Fitting a minibinder to a helical face of a Pseudomonas DUF3077 protein

How do you cover a surface where oily, polar and charged side chains sit side by side? This largely helical site on a DUF3077 domain-containing protein from an unclassified Pseudomonas poses that problem, since every polar group a binder buries must give up water. Every structure and binding outcome here is computed, not measured.

Target sequence: MSDISELETAGVTSFARCGDGEHRLFSINPHIPANVALEYASMLQNCASQLMLDAAMGEGERHIAWAAFYMGEMAAAIVDDVSIRNPSLP

Starting minibinder, 88 residues: MRVRRRLRRVLLREAEGAIEVASILARLARRGSDENAEVFRPPARFFLDHAERIVRRLRRLSDDDDDEARRARESILDAAARIARSLS

Computed backbone of the complex, before any changes:
């Protein structure tokens, strides 16, 4: 019941830190089916990986590297927000 | 169920992507000046931590008998350790 059957976004993960870390601009919407959300996250991570490789080939293209980071940050937030039960909590 | 296997596959791919991004960020952090280190080291650490969180979740979703899954998790953690050392 509480493991696979709860596969949806929780809506508790915020990202896009700004200021000196005091704020986050975006959050994940709750109740998105996990398979849909994770498919989107996979697409973002694939894009981030390709852009980052391009930045390495271009010898320090900072804007490309930052764009790749932002896409990876979105993917990470989605994965973190997917409701996977954590039975190790005391 | 098919959902659990699909989730494991997606999470593994995400962890591998995070490692790839962290590896490149670590290279960028070492190129040029100390200014590059300050700009790119924190994002590299972010992706390493994310990959490790995913591996913990994958461990909970995997049977102990799945050697391929175990090797994949170990490979990710080994890569994360190498990148972490390069960040000092």

The binder meets the target with its first two helices. Each candidate adds substitutions to the current lead, initially this starting design.

Does R27I+L28R+F47V make the binder less sticky? Yes, it is predicted to be less sticky, with no reliable bound arrangement. In the first helix, Arg27 had no steady contact and Leu28 only grazed target Met52 and Ala65, while second-helix Phe47 rested on target Phe69 and Gly72. Losing that ring is a plausible cause, though it is not isolated.

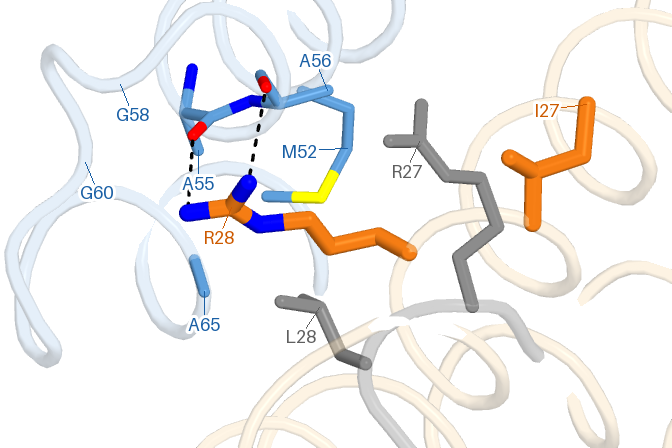
L28R and R27I near target Met52, Ala56 and Ala65, with old side chains gray, new ones orange and target residues blue. Here and below, any dashes link polar atoms that lie close in one sampled model; the description keeps to bonds found in a majority of the models.

Is F40V expected to increase affinity? No, a decrease is expected. The binder's Phe40 lay against target Arg62 and Ala65, and with valine no convincing complex emerges. At this stage, the second helix may depend on that contact.

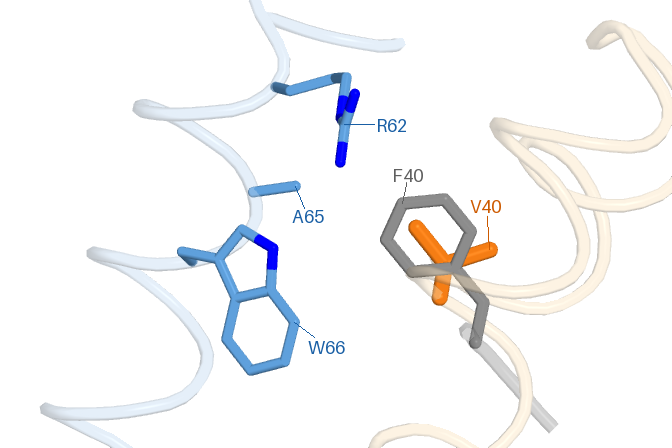
F40V beside target Arg62, Ala65 and Trp66.

Would E14I be a step backward? No, it is a large predicted step forward and becomes the current lead. First-helix Glu14 hydrogen-bonded to the backbone of target Ser42 and touched Val79. Isoleucine nestles among target Ala41, Ser42, Gln45 and Val79, and the binder shifts, gaining contacts near its N-terminus. The likely benefit is no longer having to bury a charge there.

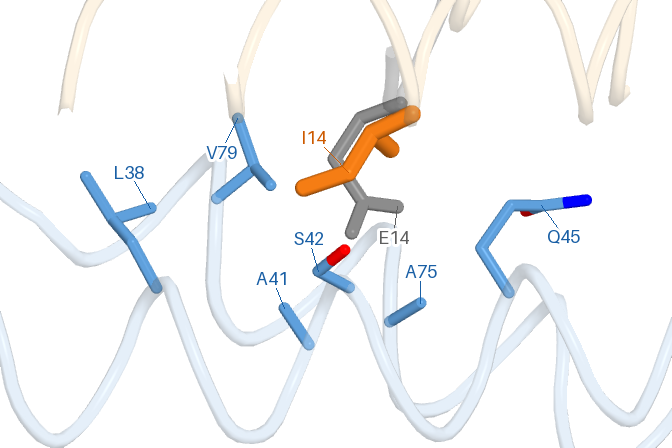
E14I among target Ala41, Ser42, Gln45 and Val79.

Would you expect R4M+A18L to loosen the binder's hold? Yes, the modelled hold loosens greatly, leaving no dependable placement. Binder Arg4 had a salt bridge to target Asp3, and Ala18 just brushed target Gln45. The lost charge pair, crowding by leucine, or both could be responsible.

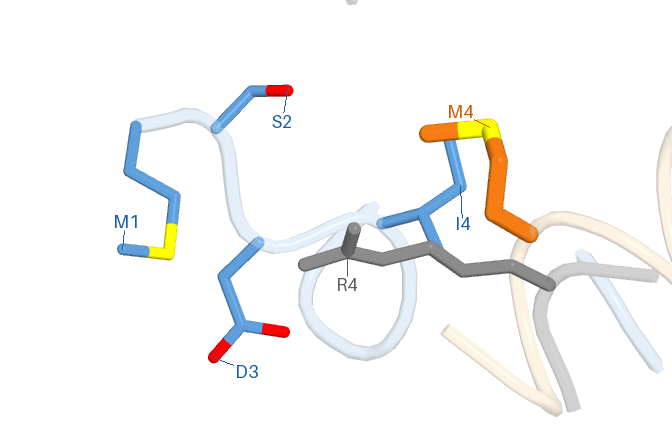
R4M near target Asp3 and Ile4.

What happens to affinity with R4F+L25I+I54E? Predicted affinity falls. Binder Phe4 trades the Asp3 salt bridge for contact with target Ser88, while Ile25 stays on target Met52. Glu54 still touches target Val79 but brings a negative charge close to target Asp80, and that repulsion may contribute.

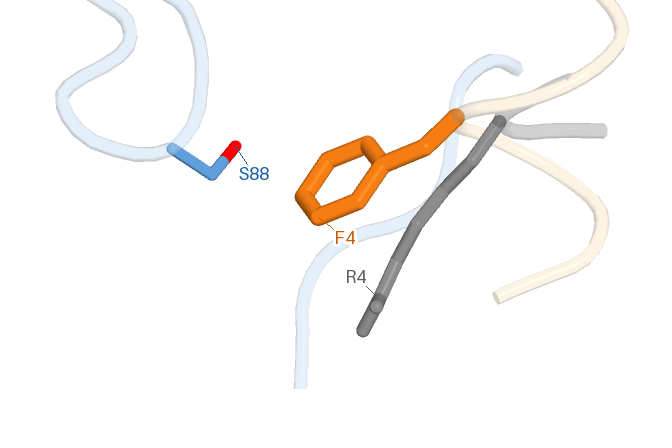
R4F near target Ser88, with the old binder laid onto the new pose.

Could V21T+L28M weaken the interaction? Unlikely; it is predicted to strengthen it, and both substitutions join E14I in the current lead. Binder Val21 sat against target Ser49 and Met52. Similarly sized threonine keeps the Met52 contact and adds hydrogen bonds to target Gln45 and Ser49. Farther along the first helix, Met28 reaches target Ala55 and Ala56, where leucine had no steady partner. Either change could supply the gain.

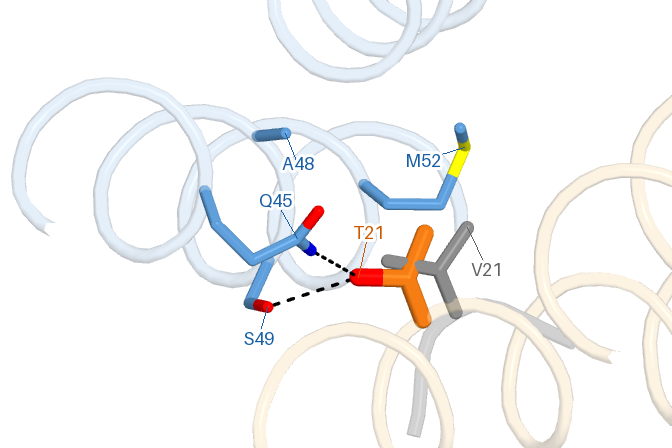
V21T beside target Gln45, Ser49 and Met52.

Does R60A leave the binder less sticky? No, it is predicted to be about equally sticky, so the lead stands. Second-helix Arg60 only skimmed target Pro87, so alanine, with no lasting contact, gives up little.

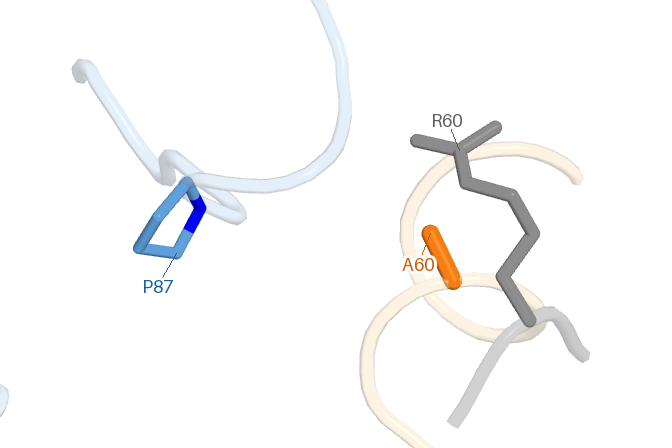
R60A near target Pro87.

Should R6Q increase affinity? No, essentially no change is expected. Binder Arg6 loses its salt bridge to target Glu39, and glutamine finds no replacement. The pair seems dispensable, as salt bridges exposed to water often are.

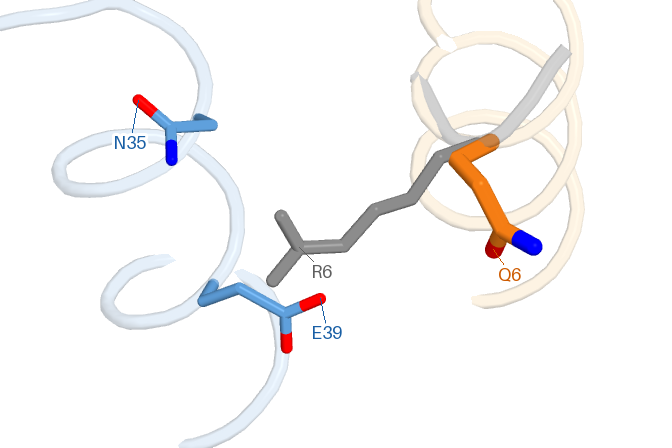
R6Q near target Asn35 and Glu39.

Would R8K set the binder back? No, the prediction is more like standing still. Lysine keeps the positive charge but drops binder Arg8's contact with Pro90 at the target's tail, apparently a minor attachment.

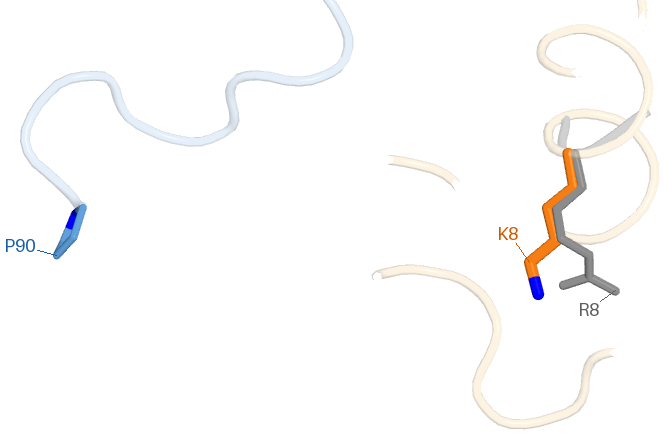
R8K near target Pro90.

Would V10I loosen the hold? No, the computed hold is about unchanged. The larger side chain stays on target Leu38 and also reaches Glu39, while binder Arg13 loses its salt bridge to that glutamate. The two effects may cancel.

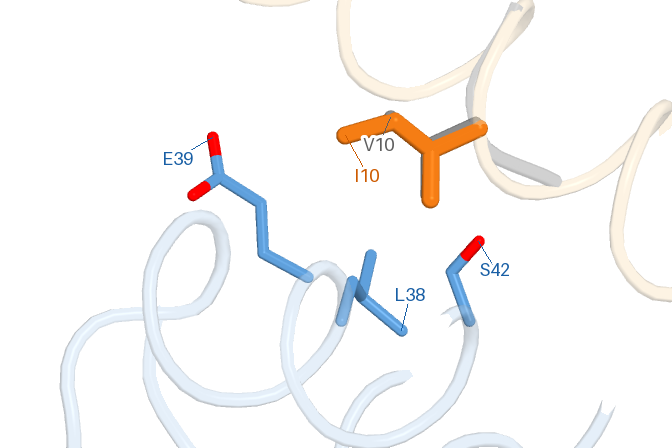
V10I beside target Leu38, Glu39 and Ser42.

How does affinity respond to I14T+I24L+F40Y? It holds steady in the prediction. Binder Thr14 retains only target Gln45 from isoleucine's contacts, Leu24 keeps target Met52 and Leu53, and Tyr40, like the phenylalanine it replaces, hardly meets the target. This suggests that shedding glutamate mattered more at position 14 than isoleucine's exact fit, although the accompanying substitutions could mask a cost.

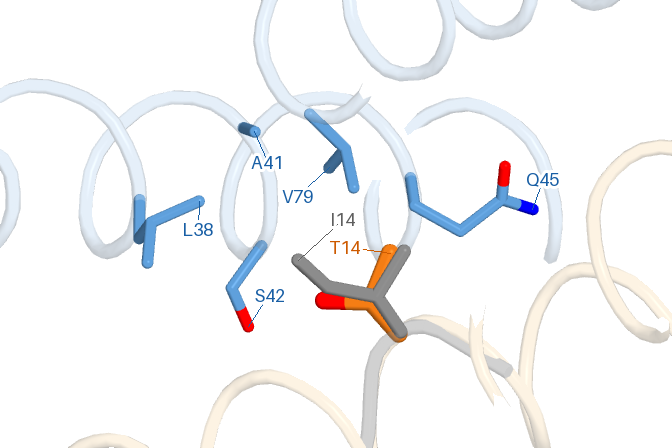
I14T among target Ala41, Ser42, Gln45 and Val79.

Could A18G weaken binding? Unlikely; it is predicted to stay similar. Alanine and glycine both make only glancing contact with target Gln45, so the methyl group seems to add little. The binder's salt bridges to target Glu39 disappear without evident cost.

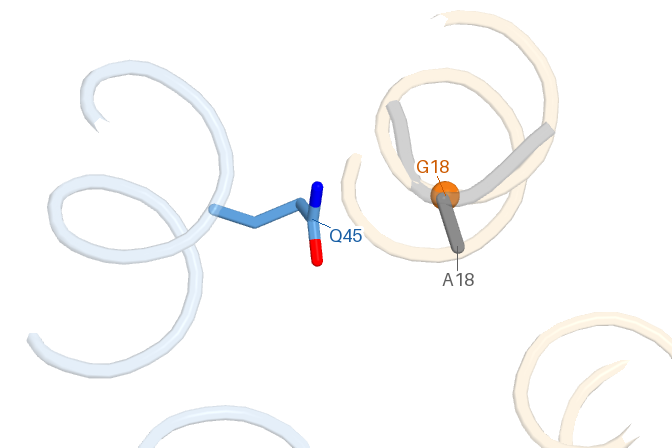
A18G beside target Gln45.

Is the binder less sticky with R6Q+P43I+I54L? Yes, by prediction it is. Binder Gln6 exchanges its predecessor's salt bridge for contact with target Ile4. Ile43 adds target Ala65 and Trp66 to proline's Phe69 contact, and Leu54 stays on target Val79, although binder Ile14 loses it. Since R6Q alone was neutral, suspicion falls on the second-helix changes, which may disturb the fit.

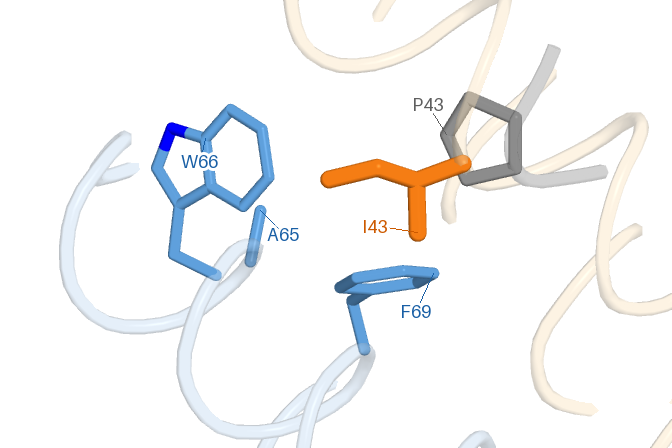
P43I beside target Ala65, Trp66 and Phe69.

Is P43R expected to raise affinity? No, little change is expected. Arginine leans on target Phe69 just as proline did, so this second-helix position does not appear to require proline.

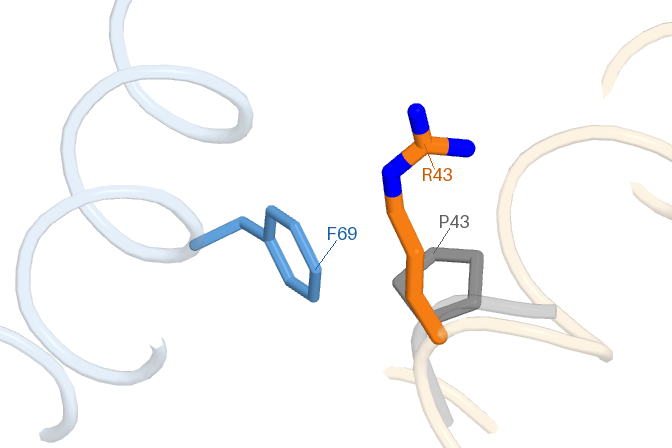
P43R beside target Phe69.

Would G17A+F46L+F47G be a step backward? Yes, predicted binding worsens sharply, and no credible complex forms. The backbone of binder Gly17 hydrogen-bonded to target Gln45 and Ser49, a close approach that a methyl group might obstruct. Binder Phe46 covered target Phe69, Glu73 and Ala76, and Phe47 covered Phe69 and Gly72. Removing both rings probably hollows out the interface, but the effects cannot be separated.

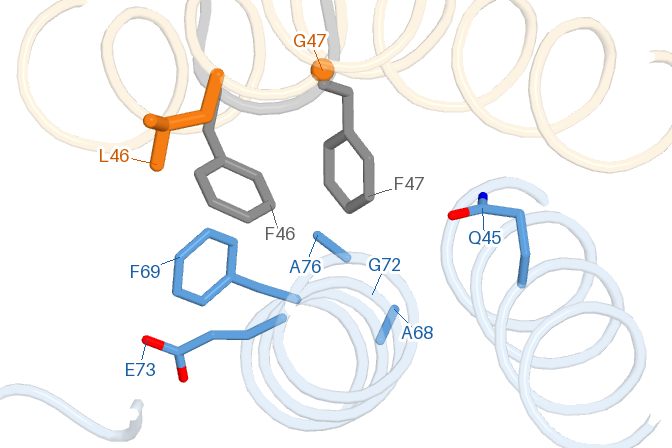
F46L and F47G near target Phe69, Gly72, Glu73 and Ala76, with the variant laid onto the earlier design's pose.

Would you expect A18D+F47L to loosen the hold? Yes, the modelled hold loosens. Binder Asp18 turns a faint contact with target Gln45 into a hydrogen bond, and Leu47 still meets target Phe69 and Gly72. However, the binder shifts, and its first helix loses contacts with target Asn35, Leu38 and Glu39. A partly buried charge or the missing flat ring may outweigh the new bond.

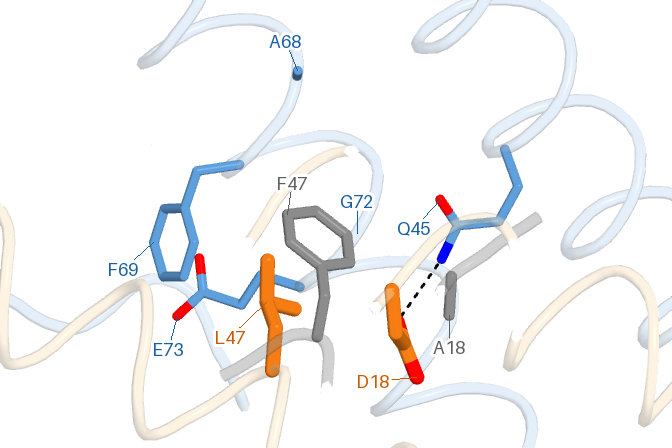
F47L and A18D near target Gln45, Phe69 and Gly72.

What happens to affinity when V39E+F40N+R57K is introduced? Predicted affinity rises, and this candidate becomes the current lead. Where binder Val39 simply touched target Arg62, glutamate forms a salt bridge. Asn40 has no steady contact, but Phe40 was by now only grazing target Ala65, which may explain why the ring can go here when F40V failed earlier. At binder position 57, arginine engaged target Ser83, whereas lysine hydrogen-bonds to the backbones of target Val79 and Val82 and lies against Val79 and Ile84. Its positive charge should suit the exposed carbonyls at a helix end, though no single substitution can claim the gain.

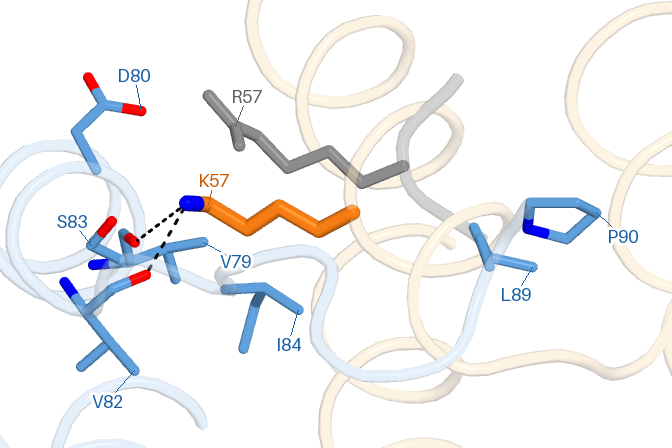
R57K near target Val79, Val82, Ser83 and Ile84.

That candidate is the best overall. It carries E14I+V21T+L28M+V39E+F40N+R57K and is predicted to bind far better than the start, through a confidently modelled interface.

Final sequence: MRVRRRLRRVLLRIAEGAIETASILARMARRGSDENAEENRPPARFFLDHAERIVRKLRRLSDDDDDEARRARESILDAAARIARSLS

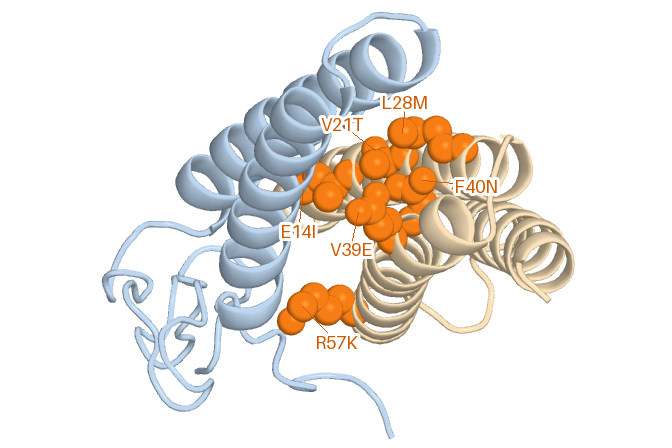
The final complex, with the target pale blue, the binder pale orange and side chains that differ from the start as orange spheres.

Along the binder's first helix, the predictions favor an uncharged residue at position 14, facing target Ala41, Ser42 and Val79. Isoleucine there is the one gain traced to a single substitution. They also favor threonine at 21, bonding to target Gln45 and Ser49, together with methionine at 28, reaching target Ala56. The best design keeps small residues at 17 and 18 and aliphatic ones at 24 and 25 over target Met52.

On the second helix, the predictions favor keeping Phe46 and Phe47 over the target's Phe69, Gly72 and Ala76. Every candidate replacing Phe47 fares worse, though each carries other substitutions too. Complementary polar groups flank this core: binder Glu39 meets target Arg62, binder Arg53 meets target Asp80, and binder Lys57 meets the target backbone. Binder positions 6, 8 and 60 look more forgiving. The clearest thing to avoid is glutamate at 14. More tentatively, the predictions discourage bulk or charge at 18, an acid at 54 beside target Asp80, and shrinking the central aromatic pair.